# A nanobody against the helical face of a DUF309 protein

A surface that mixes charged and hydrocarbon side chains poses a double problem: a binder must cover the nonpolar parts while leaving every charge a partner or access to water. The helical site on this DUF309 domain-containing protein from Nitratiruptoraceae was such a surface. No experiment stood behind the structures or binding outcomes described here; all were predictions.

Target sequence: MKALQEFIDLIKKEQFYEAHEVLEEIWFPRRKSKDVYILVLKGFINASVALELRRLGRVENAKKVWQNYLKYKVLINECKEPFFERTAKFLDSCYDKYLS

Starting nanobody: EVQLVESGGGVVQPGGSLRLSCAASGFTIETYVMYWYRQAAGIERELIASIFRGGSTGYVDSVKGRFTISRDNSENTMYLQMNSLRAEDTGLYYCAADEDTDASVSTNGGNLYWGQGTLVTVSS

Structure prediction before any mutation:
Amino acid sequence: MKALQEFIDLIKKEQFYEAHEVLEEIWFPRRKSKDVYILVLKGFINASVALELRRLGRVENAKKVWQNYLKYKVLINECKEPFFERTAKFLDSCYDKYLS
Amino acid sequence: EVQLVESGGGVVQPGGSLRLSCAASGFTIETYVMYWYRQAAGIERELIASIFRGGSTGYVDSVKGRFTISRDNSENTMYLQMNSLRAEDTGLYYCAADEDTDASVSTNGGNLYWGQGTLVTVSS
């Protein structure tokens, strides 16, 4: 999925706000869906926002928003989407680097 | 008015099983995302399982394959079936509910309601 690759590339450049916008363009039109795919994208949006809040020095808010990501991340085990698993591992390593 | 009440905790030997219940009142559990958390002594409360509005479930690695989250919408009750219990599963188990909104992000982790917890002790 090209949007997830763009999302990852933006996170690597520490452009966390822009990263969340890439996924929001996909998520927003389908936001009321019960589709696990869309729910996982919401999780990734929260992860990127948490990283932005951490970059801005808002550590406690970043930790709270990261908890939203964790709530949706558990659904990846049910999706059987290898790219989602890679994306989550990448995000976890970024959070560990900046906010552990 | 919103209330979550856990039950079913107790003392069990390693390898045993327990089924926890979370009875909800003041809202319909089918319209919320429901969670189980656990808290061991001296550790922060951790998420272990979720059941989403569409019925999709998810688990953290430490319980995957051993624990099963489910719900009975007609009884407004969520369950956690815990099998192959280990000493490290000892702790206070909480149910929680989150009103999933149309916003993509919430700085407060959404609208979580919490139960009082039920104690699970796994000891030989």

Numbering ran sequentially along each chain, without an antibody scheme. In the starting model, the binder's CDR3 loop made salt bridges to target K42 and K71 and laid V105 against target N46, V49 and V65, while CDR2 met target Y72, L75 and N77. Each step made swaps in the best binder so far, called the baseline.

## The middle of CDR3 and the CDR2 flank

The first step was D98N/S104D. Binder D98 had formed a salt bridge with target K71. Binder S104 had hydrogen-bonded to target E24, rested against W27 and made a backbone hydrogen bond to N46. The change hurt predicted binding, and no reliable pose emerged. Removing a charge partner from a lysine and placing an acid beside a glutamate were both plausible causes.

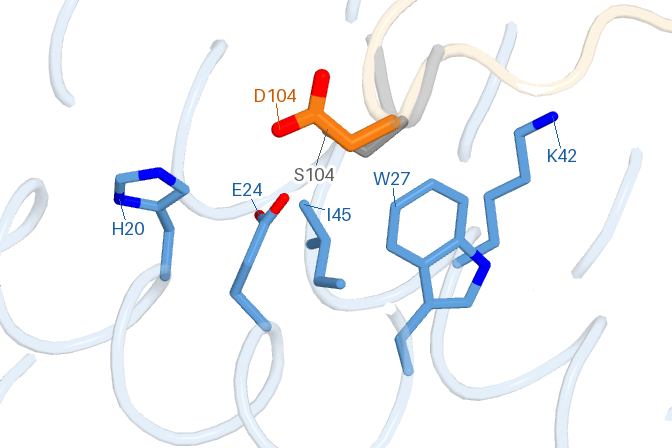
S104D, with the old side chain in gray, the new one in orange, and target H20, E24, W27, K42 and I45 in blue. In every panel, a dashed line is a polar contact in that particular model; the text goes by what most predictions agree on, which may be fewer bonds.

G54S/S104G altered the same serine along with binder G54, which had grazed target K34. The variant was predicted to bind less strongly than the baseline. It could not be placed with confidence, but glycine lacks a hydroxyl to offer target E24, which may have mattered.

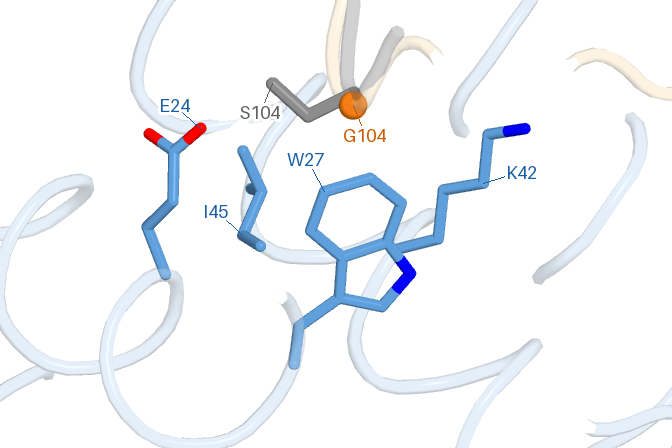
S104G beside target E24, W27, K42 and I45.

In Y59K/L112I, the outgoing tyrosine had made a backbone hydrogen bond to target N77, and the leucine had lain against target K71. This variant was predicted to bind more tightly and became the baseline. Binder K59 only brushed target V74, and I112 held no steady contact, so the contacts did not explain the gain. Attraction between the new lysine and nearby target E78 was one possibility.

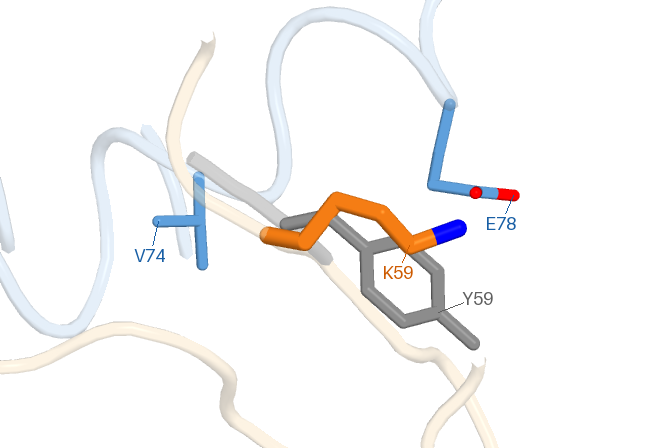
Y59K near target V74 and E78.

## Around the target's lysines

G58V/N111E replaced a glycine lightly touching target V74 and L75 and an asparagine that, in this baseline, hydrogen-bonded to target K71. Predicted binding deteriorated, leaving no trustworthy pose. Valine may have crowded the target helix, or glutamate may have sat poorly in an already acidic loop.

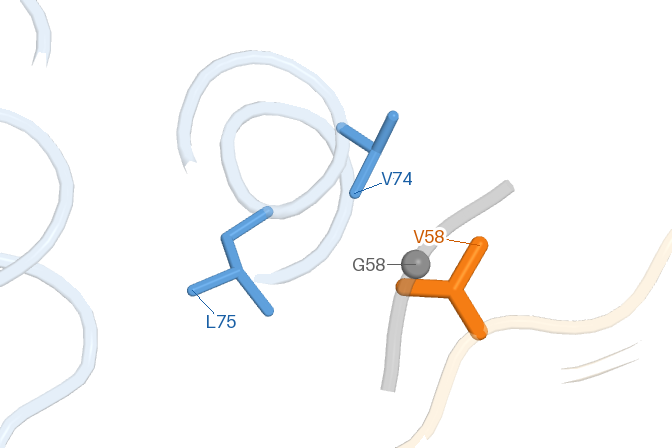
G58V next to target V74 and L75.

D100R/N111L exchanged that asparagine again, together with the aspartate that formed a salt bridge with target K42. The change hurt predicted binding severely. No dependable structure resulted, but arginine would bring like charges together and leucine cannot hydrogen-bond through its side chain, so both target lysines may have lost a partner.

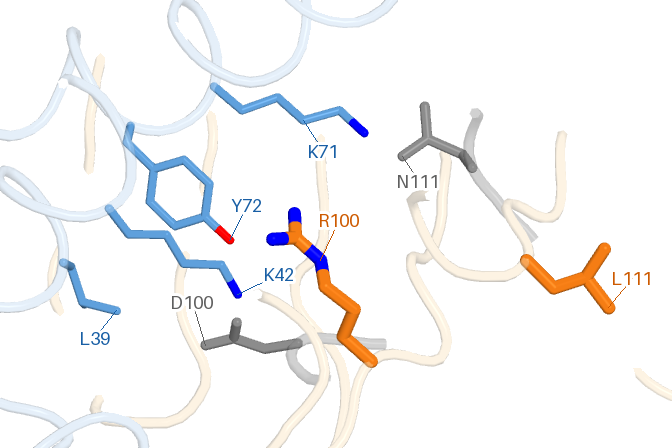
D100R/N111L laid onto the earlier design's pose, with target L39, K42, K71 and Y72.

Before T57Y/D102W, binder T57 had skimmed target L75 and E78, and binder D102 had skimmed target W27, R31 and K32. The variant was expected to bind far less strongly, and its placement was uncertain. The large rings may not have fitted, and losing an acid beside basic target residues could have added to the cost.

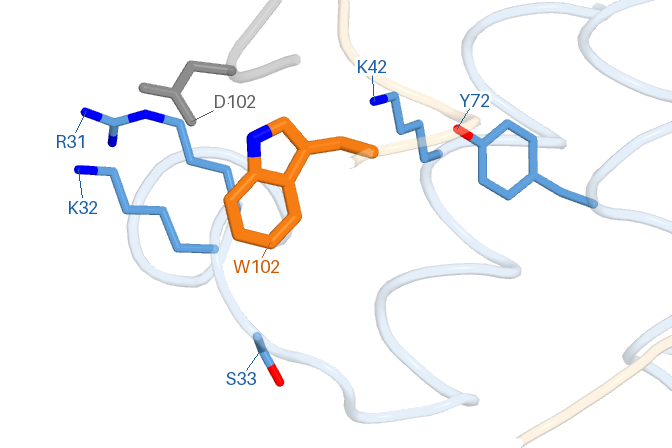
D102W laid onto the earlier design's pose, with target R31, K32, S33, K42 and Y72.

## The nonpolar patches and their borders

F52Y/K59Y added a hydroxyl to the phenylalanine seated on target L39, Y72 and L75, and replaced the lysine near target V74. The variant was modelled as binding less tightly than the baseline. Binder Y52 kept the same neighbours, Y59 grazed target V74 and N77, and binder L47 gained packing against V74. These contacts did not account for the decline, which might have reflected a partly buried hydroxyl or the lost positive charge.

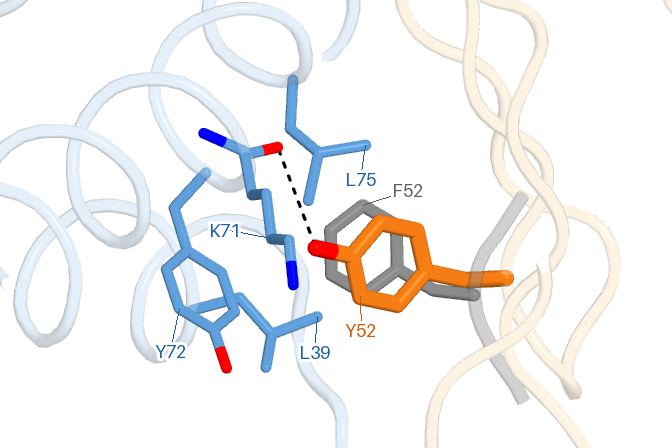
F52Y among target L39, K71, Y72 and L75.

D98E/T107Y lengthened the acid paired with target K71 and replaced a threonine that had scarcely reached target K64 and V65. Predicted binding improved, and both swaps were carried forward. Binder E98 kept the salt bridge, while Y107 spread over target V49, L53 and V65. Elsewhere, binder S104 gained packing against target I45, and binder N111 lost its hydrogen bond to target K71. Covering hydrocarbon with a broad ring was a likely benefit, though the swaps were not tested apart.

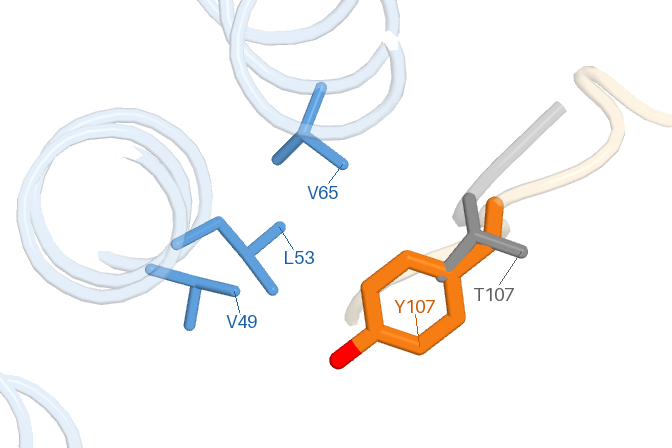
T107Y with target V49, L53 and V65.

S50N/T57H changed a serine hydrogen-bonded to the backbone of target K71 and the threonine beside target L75 and E78. The change hurt predicted binding. Binder N50 kept the hydrogen bond, H57 leaned on target E78, and binder S56 gained a hydrogen bond to the backbone of target K34. However, the salt bridge from binder D100 to target K42 disappeared, as did the packing of S104 on target I45 and of Y107 on target V49. Gains along CDR2 apparently came at the expense of CDR3.

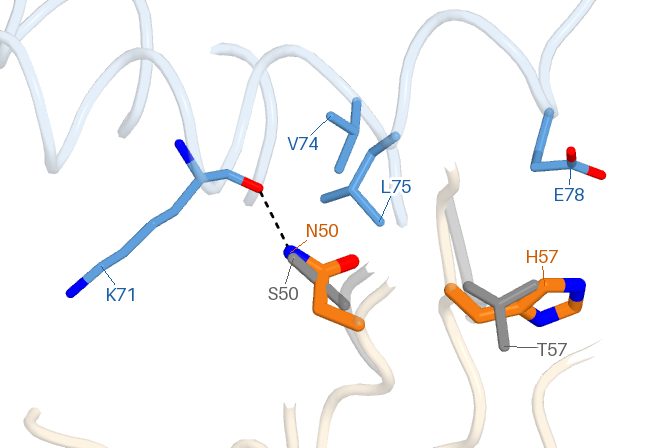
S50N/T57H near target K71, V74, L75 and E78.

F52Y/A103G revisited the ring on target L39, Y72 and L75 and trimmed an alanine in light contact with target W27 and K42. The variant was computed to bind far less strongly and gave no credible pose. Glycine may have loosened CDR3, compounding any penalty for the added hydroxyl.

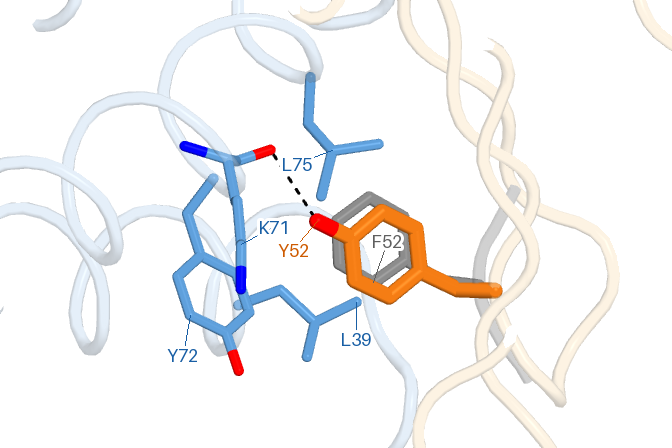
F52Y beside target L39, K71, Y72 and L75.

E98W/Y107I replaced the acid bridging to target K71 and the ring covering target V49, L53 and V65. The variant was expected to bind much less tightly than the baseline, and its geometry remained unresolved. Tryptophan cannot form a salt bridge, and isoleucine, although nonpolar, may have been too short to span the patch.

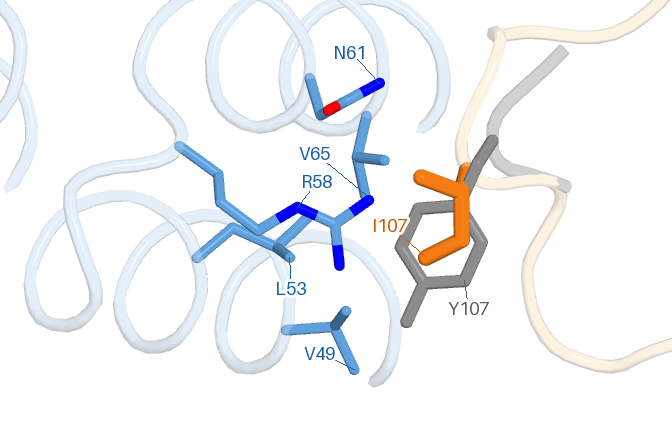
Y107I with target V49, L53, R58, N61 and V65.

## The rim and the adjoining loop contacts

In R53Y/S56R, the original arginine had no lasting target contact, and the serine had only brushed target K34, V36 and L75. Predicted binding deteriorated sharply. Without a reliable pose the cause was unclear, although the new arginine might have been repelled by target K34.

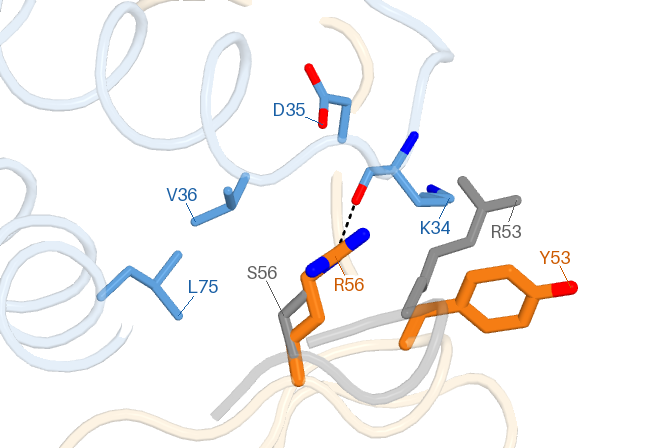
R53Y/S56R near target K34, D35, V36 and L75.

V33I/A103I enlarged a CDR1 valine with no steady target contact and the alanine beside target W27 and K42. The change helped predicted binding and entered the baseline. Binder I33 just reached target Y72, and I103 still touched W27 and K42 only lightly. Such faint contacts explained little; the larger side chains may have filled space or steadied the loops, consistent with the decline when position 103 was glycine.

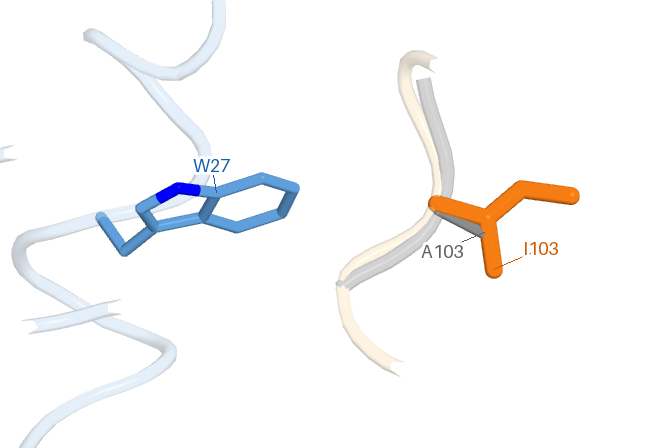
A103I beside target W27.

S106L/I112L replaced a serine whose backbone hydrogen-bonded to target N68 and an isoleucine that grazed target K71. The variant was predicted to bind more strongly, and it became the baseline. Binder L106 lightly touched target V65 and N68 without that bond, while the restored L112 lay against K71. Binder Y107 gained a backbone hydrogen bond to target N61 but lost its packing on V65. A resettling of CDR3 may have been responsible. The return of leucine also hinted that L112I had not driven the earlier gain.

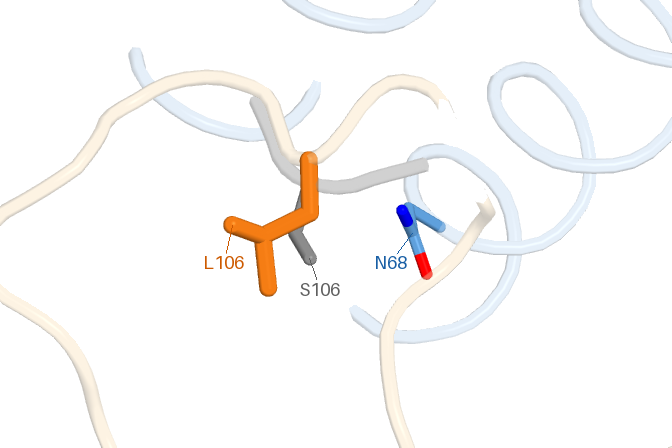
S106L next to target N68.

K59Y/S104G removed a lysine that by then made a salt bridge with target E78 and a backbone hydrogen bond to N77, along with the serine engaging target E24, W27 and N46. The variant was computed to bind less tightly than the baseline. Binder Y59 merely skimmed target V74 and N77, and G104 retained only the backbone bond to N46. New packing of binder K64 on target N77 apparently did not offset the lost interactions.

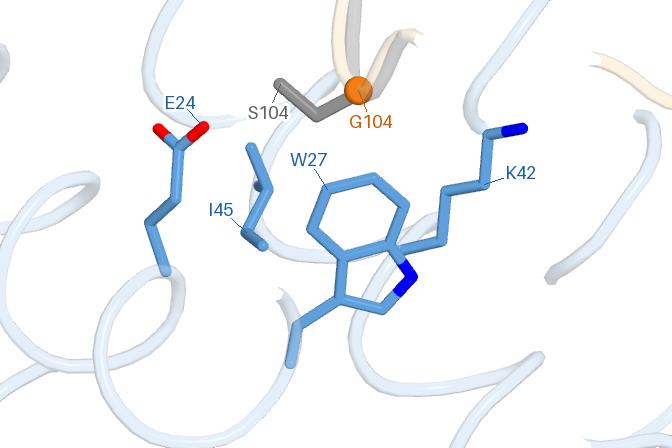
S104G among target E24, W27, K42 and I45.

F52I/R53L exchanged the ring resting on target L39, Y72 and L75 and an arginine now just touching target K32 and K34. Predicted binding deteriorated greatly, with no convincing pose. Branched isoleucine probably could not reproduce the flat contact of phenylalanine, though the arginine may also have mattered, since both steps that replaced it fared badly.

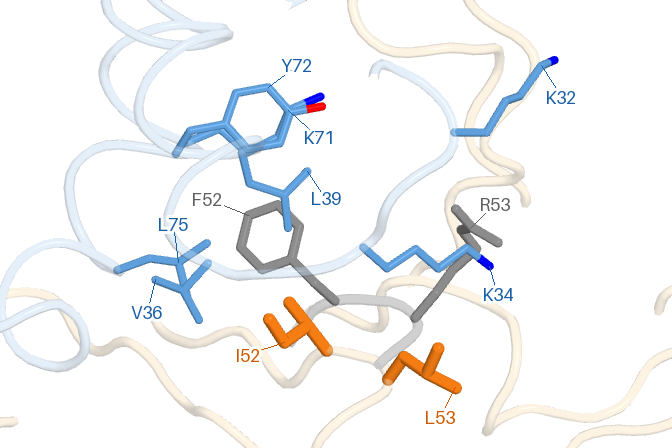
F52I/R53L with target K32, K34, V36, L39, K71, Y72 and L75.

## The interface as a whole

The best design carried V33I/Y59K/D98E/A103I/S106L/T107Y. It was predicted to bind far better than the start, and its interface was modelled with confidence.

Final sequence: EVQLVESGGGVVQPGGSLRLSCAASGFTIETYIMYWYRQAAGIERELIASIFRGGSTGKVDSVKGRFTISRDNSENTMYLQMNSLRAEDTGLYYCAAEEDTDISVLYNGGNLYWGQGTLVTVSS

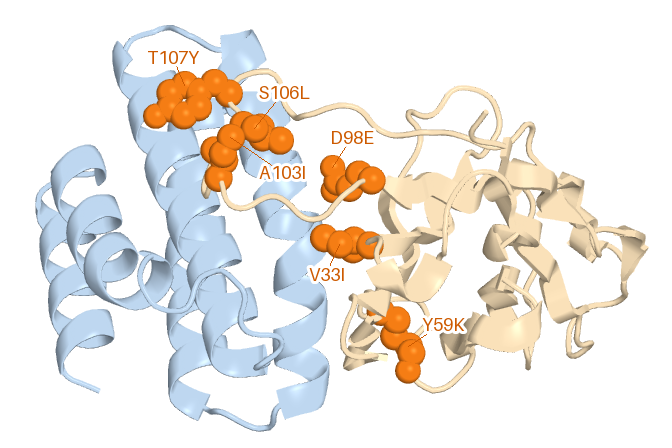
The whole final complex, with the target in pale blue, the binder in pale orange, and side chains that differ from the start as orange spheres.

The predictions favored a binder that answered the target's charges: acidic E98, D100 and D102 opposite target K71, K42 and K32, respectively, and basic K59 opposite target E78. They favored small hydroxyl side chains at binder positions 104 and 50, hydrogen-bonded to target E24 and the backbone of K71.

For nonpolar contact, the preferred binder set F52 on target L39, Y72 and L75, placed V105 and the aromatic Y107 around target V49, and flanked target K71 with Y35 and L112. Larger aliphatic residues were accommodated at binder positions 33, 103 and 106.

The predictions disfavored variants that removed those acids, put glycine at binder position 103 or 104 or aspartate at 104, replaced F52 or R53, or added bulk at 56 to 58. Because every step paired its swaps, these preferences held more firmly for the combinations than for any single residue.